A methionine on one strand of a bacterial PilZ domain-containing protein lies amid nonpolar side chains, with acidic residues nearby. This patch is the target site for a helical minibinder of 94 residues. All structures and binding outcomes here come from computation, and none has been measured.

Target sequence: MFEAKRRFQRIRTDAEAKISAPIMGGVPDKARVGELGLGGCLFHTEERIGVGRMFMLYLNLAGREVSAVVKILYDYVNEDGMVCSGAEFLDVEDEDLAVLTGFIDKHVSGTPATLN

Starting binder: MRRASSEAIDRFFEALAESFRRFLAESRRRGKPLSPTRKAILLLFMADELAEREGIDLEEVRDRVRDLVRAILGPSDDALYDRVFRIFDRYRRR

Here is the predicted structure of the unmutated complex.
């Protein structure tokens, strides 16, 4: 499984996450990650963070915490009034990247060849 | 373009140091201290965001910010330093 194509796969999930922002962050906000890939995620929060913002995201993936430096690329409000943010991972350390890869691979391995 | 006053530059570095120190303290409270690479990346983006708020051209303070990054990375290889600035240059323009 050495093909670069896996790096761009995204899975649907429901993972707890916490946000720690360097400039605007007093108290870390909670988030829920609904889509996850090796290069980023889609998560929702009760309040808008803002496009272009950069912060630490701590994801709980089946009891294992992964952290990443992220940047918000876009956001929108969903039908439930939650703010959904699409974020790119700017930095994920090798140990966490291995956890993330394994989590995504388990999800993809159980999925039929058609999409997901 | 307009040059920032000496006092504005001093306030910038005081605010940057204060914000960075607070953020590092919060990360330690989580039991997850940041790696030097991650500290350097976050410092650069904090500096960029703070410079924008204060109306300071980041190029006027770049040499001192670069020195801070080098201090954080330690006697590190130049490849790590270059990677940090490549990430910064790539993402600050989006």
């Amino acid at each position: 499984m050495f093909e670069a194509k896996r790096r761009f796969q995204r899975i649907r999930t429901d993972a707890e996450a916490k946000i720690s922002a360097p400039i605007m962050g007093g108290v870390p906000d909670k988030a829920r990650v609904g889509e996850l890939g090796l290069g980023g995620c889609l998560f929702h929060t009760e309040e808008r963070i803002g496009v272009g913002r950069m912060f630490m995201l701590y994801l709980n993936l089946a009891g294992r915490e992964v952290s990443a430096v992220v940047k918000i690329l876009y956001d929108y409000v969903n039908e439930d009034g939650m703010v959904c943010s699409g974020a790119e991972f700017l930095d994920v350390e090798d140990e966490d990247l291995a956890v993330l890869t394994g989590f995504i691979d388990k999800h993809v391995s159980g999925t039929p060849a058609t999409l997901n | 373009m307009r040059r920032a006053s000496s006092e504005a530059i001093d306030r910038f570095f005081e605010a940057l140091a204060e914000s960075f120190r607070r953020f590092l303290a919060e990360s330690r409270r989580r039991g997850k201290p940041l790696s030097p690479t991650r500290k350097a990346i976050l410092l650069l983006f904090m500096a960029d965001e703070l410079a924008e708020r204060e109306g300071i051209d980041l190029e006027e303070v770049r040499d001192r910010v670069r020195d801070l990054v080098r201090a954080i990375l330690g006697p590190s290889d130049d490849a790590l330093y270059d990677r940090v600035f490549r990430i910064f240059d790539r993402y600050r323009r989006r």

The methionine is the target's M56, and its neighbors include P22, M54 and V69. The binder's second helix lies across them. Mutations always refer to the binder, and each trial is compared with the working design, the best one so far.

What happens with K32R in a loop and L42F in helix 2?

Result: The pair comes out far ahead in the prediction and enters the working design. R32 keeps the lysine's salt bridge to target E65 and also leans on Y58. Where leucine touched target M56 and V69, F42 reaches P22, M54 and F55 too. The ring probably fills this nonpolar patch better, though the two mutations share the credit.

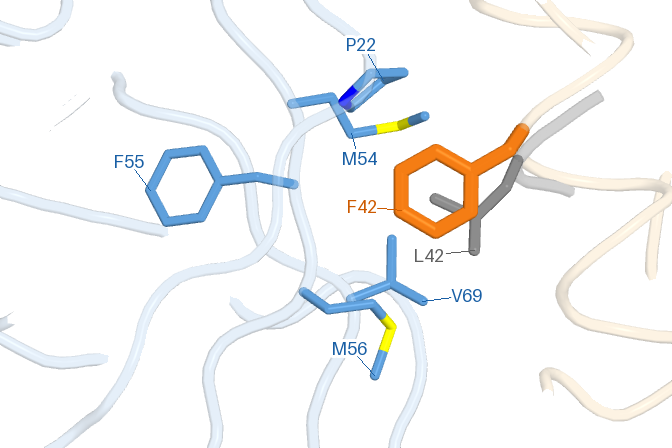
L42F beside target P22, M54, F55, M56 and V69, with the old side chain gray, the new one orange and target residues blue. Dashes in these pictures mark polar contacts in a single prediction; only those that persist from model to model count as bonds in the text.

How does R32S fare in that loop?

Result: It comes out behind in the prediction. Serine still touches target Y58 but cannot form the salt bridge to E65. Binder R30 takes up that bridge while nearing the target's positive K18, apparently an imperfect substitute.

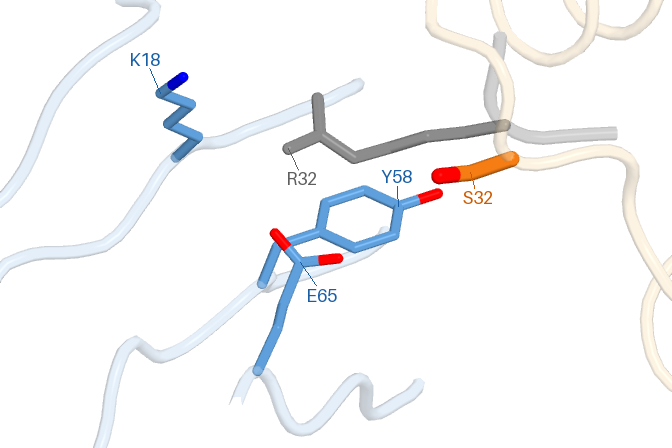
R32S with target K18, Y58 and E65.

What does I87F do in helix 4?

Result: The prediction puts it behind. Both side chains rest on target L90, but binder R83 loses its salt bridge to D91, and binder I41 leaves M54. The bulkier ring may disturb its neighbors.

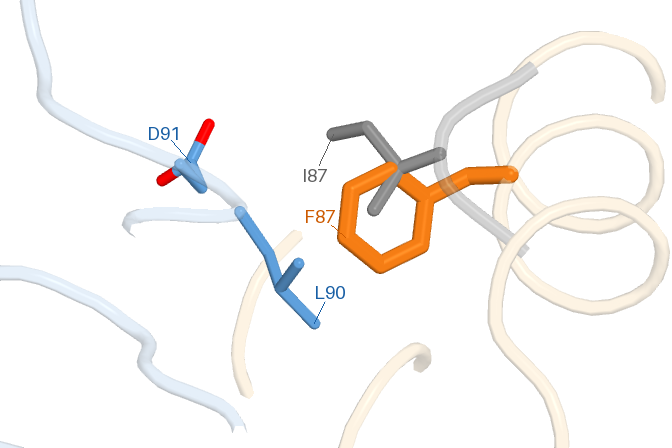
I87F with target L90 and D91.

What follows from F23L in helix 1, with R38I and I41K in helix 2?

Result: This variant comes out far behind in the prediction, and its pose shifts. L23 gives up target A21 and P22, only grazing M56. I38 cannot make arginine's hydrogen bonds to target S67 or its salt bridge to D91. K41 pairs with D91 but loses M54. Any of these losses could contribute.

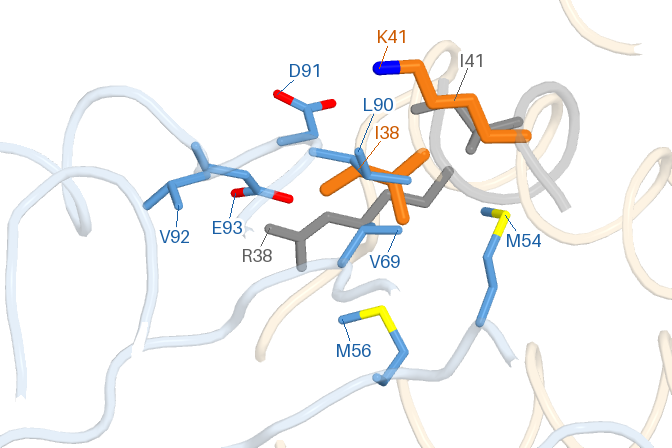
R38I and I41K with target M54, M56, V69 and L90 through E93.

And R32T, M46F in helix 2 and R90H in helix 4?

Result: Together they fall far behind in the prediction. T32 loses the salt bridge to target E65 and scarcely reaches Y58, while F46 trades target P22 for I23. H90 gains hydrogen bonds to target K71 and E88, which evidently do not compensate.

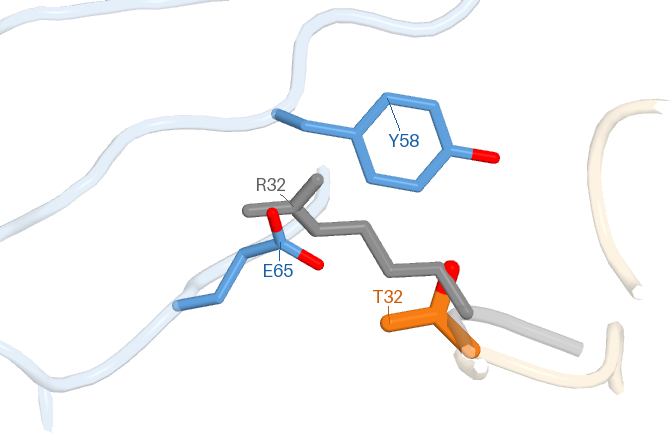
R32T with target Y58 and E65, the old binder laid onto the new pose.

Where do I41L, F42A and R90Q leave the design?

Result: They leave it behind in the prediction. Of the ring's target partners, the small A42 retains only P22. L41 loses target M54 and D91, and position 90 has no steady contact before or after. A less well filled nonpolar patch is a likely cause.

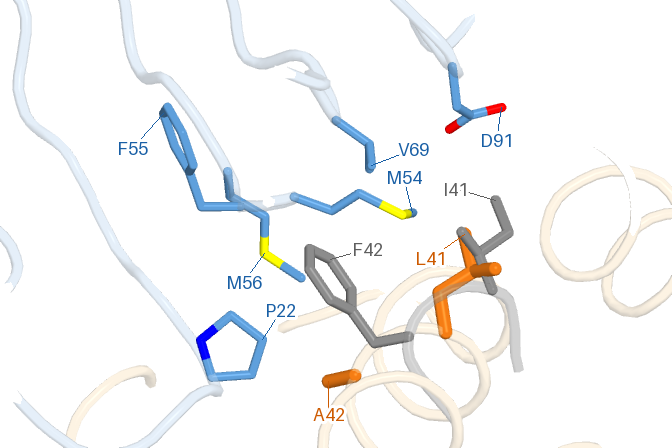
F42A and I41L with target P22, M54, F55, M56, V69 and D91.

What about I41T with R83E in helix 4?

Result: The pair comes out far behind in the prediction, with no reliable pose from which to read new contacts. Previously, I41 lay against target M54 and D91, and R83 formed a salt bridge with D91. Glutamate might repel that aspartate, but this is conjecture.

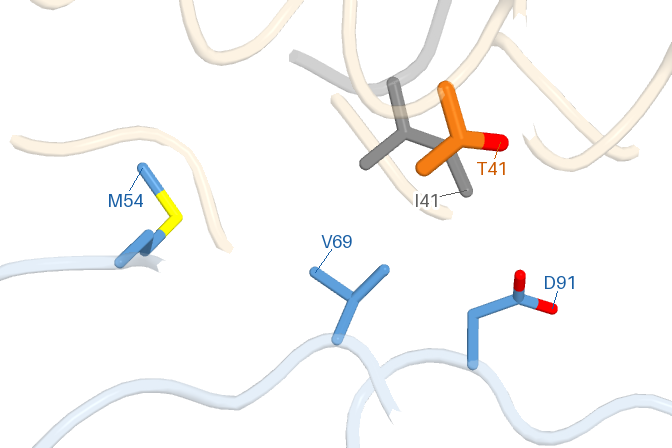
I41T with target M54, V69 and D91.

How do S6A, E49V and D63A, in helices 1, 2 and 3, compare?

Result: They come out ahead in the prediction, and all three join the working design. V49 settles against target I23, where glutamate had no steady contact, and binder M46 now touches I23 too. Binder R90 gains a hydrogen bond to the backbone of target L90. Valine plausibly suits this nonpolar loop, though the alanines, with no steady target contact, could help by stabilizing their helices.

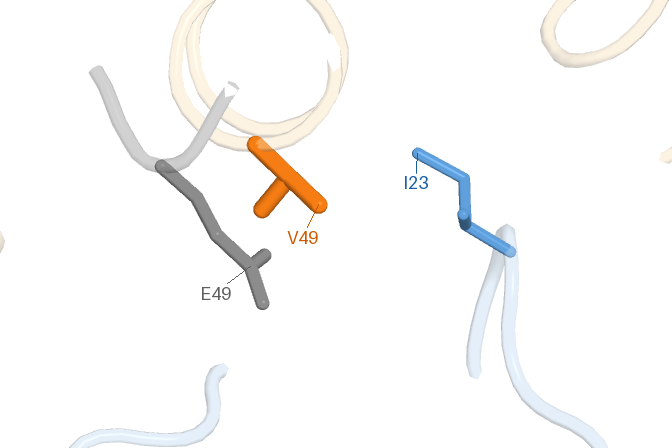
E49V with target I23.

What comes of R38Q and F42M, plus D77N in a loop?

Result: The prediction places this set behind. Q38 keeps a hydrogen bond to target S67 but, being neutral, loses the salt bridge to D91. M42 holds the ring's target partners except M54, and position 77 stays off the interface. Binder R32 also loses its bridge to E65, so several causes are possible.

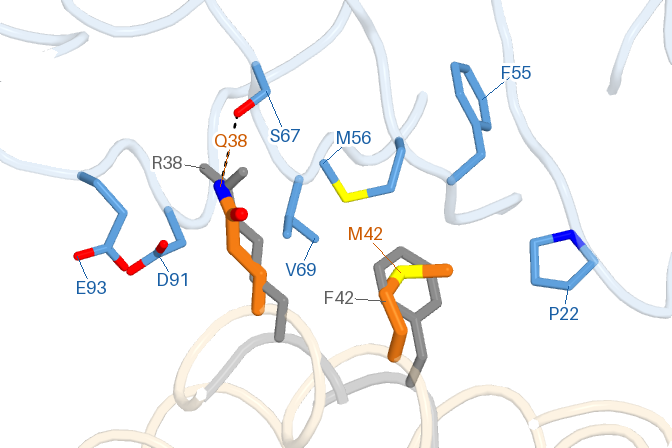
R38Q and F42M with target P22, F55, M56, S67, V69, D91 and E93.

What is the effect of L34V in a loop, with I87K and R90I?

Result: The design ends up far behind in the prediction, in a shifted pose. The shorter V34 loses target M56, and K87 exchanges packing on target L90 and D91 for a salt bridge to D91. I90 gives up arginine's bridge to target E88 and its hydrogen bond to the L90 backbone.

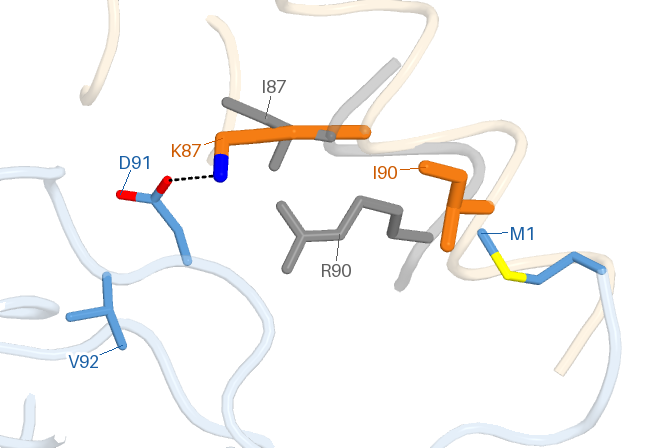
R90I and I87K with target M1, D91 and V92, the old binder laid onto the new pose.

And R90I by itself?

Result: It comes out behind in the prediction. Isoleucine only brushes target L90 and can bond with neither that backbone nor E88, which likely explains the drop. The steeper fall in the previous trial suggests that L34V, I87K or both add a cost.

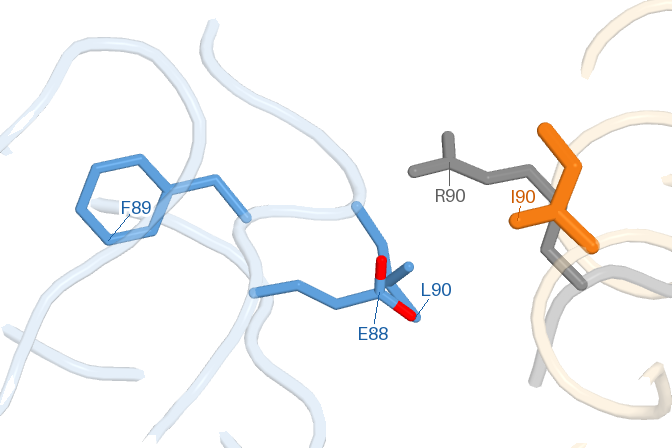
R90I with target E88, F89 and L90.

What happens when F23K is combined with Y91E in helix 4?

Result: The combination lands far behind in the prediction. K23 stays on target P22 and hydrogen bonds to S20 and the A21 backbone. Binder E91 still touches target M54 and swaps a backbone hydrogen bond to K71 for a salt bridge. These new polar contacts seem not to repay the loss of two aromatic rings.

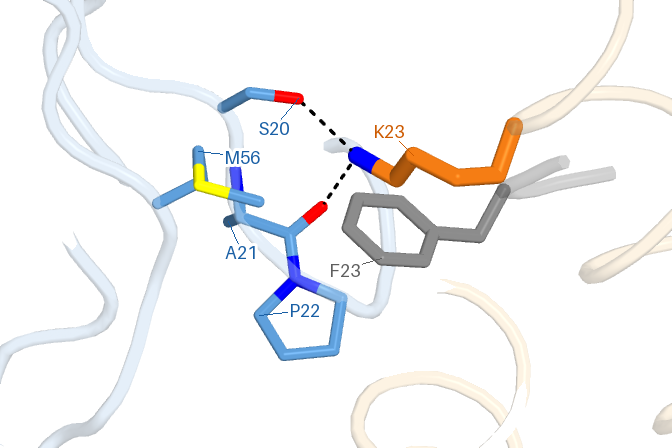
F23K with target S20, A21, P22 and M56.

How does F42H fare?

Result: It comes out far behind in the prediction. Histidine retains target M56 but loses P22, M54, F55 and V69, and binder L34 also leaves M56. A smaller, polar ring appears poorly matched to this greasy surface.

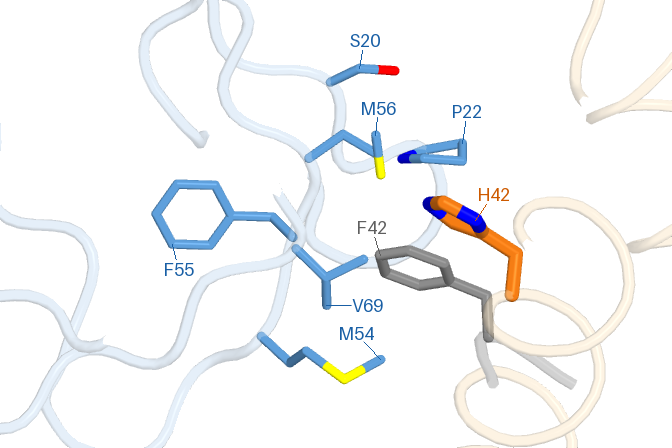
F42H with target S20, P22, M54, F55, M56 and V69.

What does R38K do?

Result: The prediction puts it far behind. Lysine forms salt bridges to target D91 and E93 and still lies on M56 and V69, but the hydrogen bonds to S67 and the D91 backbone vanish. Charge alone seems insufficient, as arginine's broad guanidinium group can bond in several directions at once.

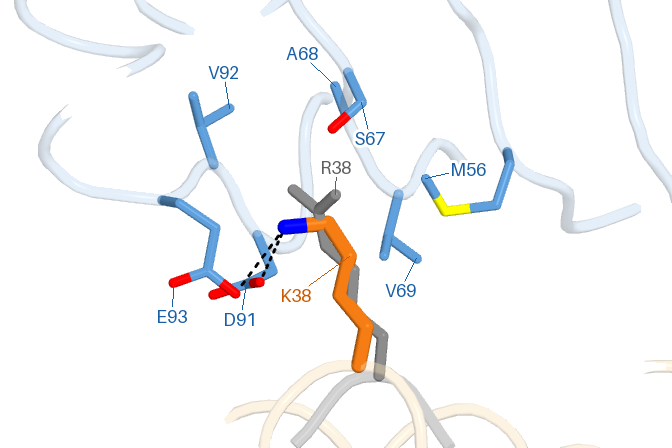
R38K with target M56, S67 through V69, and D91 through E93.

What about S19D in helix 1 and R53E in helix 2?

Result: The variant comes out about level in the prediction, and the working design stays unchanged. Both old side chains only skim target I23, and neither new one makes a steady contact, so there is probably little to gain or lose here.

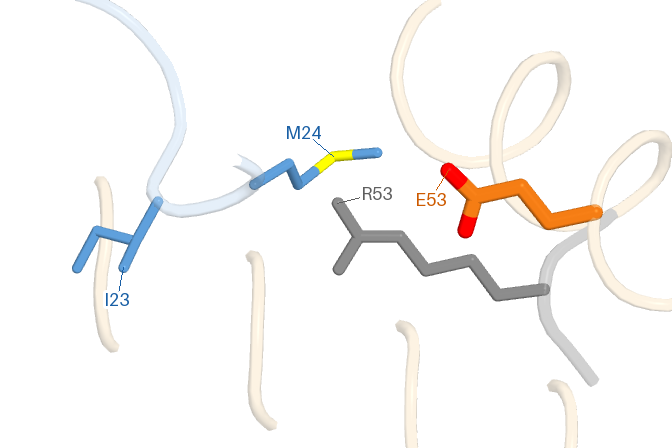
R53E with target I23 and M24.

What comes of F45Y in helix 2?

Result: It comes out ahead in the prediction and becomes part of the working design. The ring leaves target M24 but stays on P22 and M54, and tyrosine adds a hydrogen bond to the M54 backbone. That bond, made while most packing is preserved, is the likely benefit.

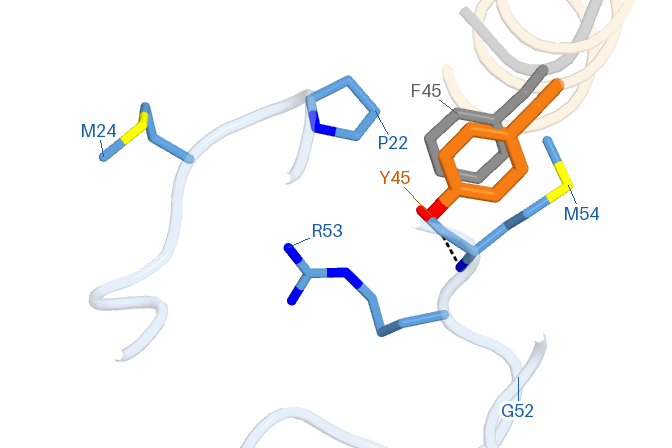
F45Y with target P22, M24, G52, R53 and M54.

The best design overall carries S6A, K32R, L42F, F45Y, E49V and D63A. It comes out far ahead of the start in the prediction, with a confidently modelled interface.

Final binder: MRRASAEAIDRFFEALAESFRRFLAESRRRGRPLSPTRKAIFLLYMADVLAEREGIDLEEVRARVRDLVRAILGPSDDALYDRVFRIFDRYRRR

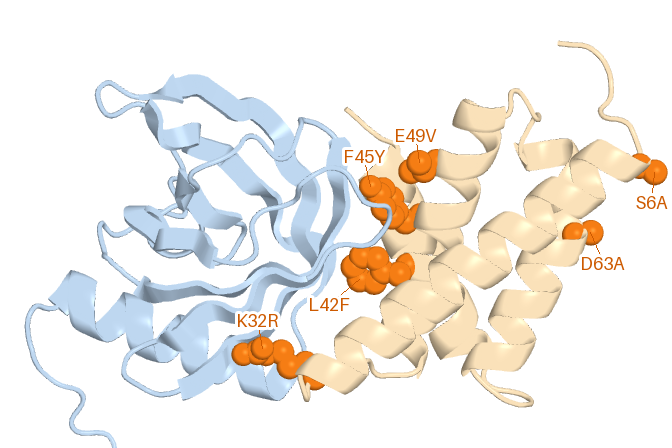
The final complex, with the target pale blue, the binder pale orange and the side chains that differ from the start as orange spheres.

The predictions favor a binder that covers the target's P22, M54, M56 and V69 with a large nonpolar ring, F42, beside a tyrosine, Y45, that can also bond to the target backbone. Binder F23, L34, I41, V49, I87 and Y91 extend this packing, although evidence for most of them comes from combined mutations.

Around that core, the predictions favor arginines: binder R38 for target S67 and D91, binder R32 for E65, and binder R90 for E88 and the neighboring backbone. They argue against small or polar side chains at binder position 42, extra bulk at 87, short side chains at 32, and replacing R38, even with another positive charge.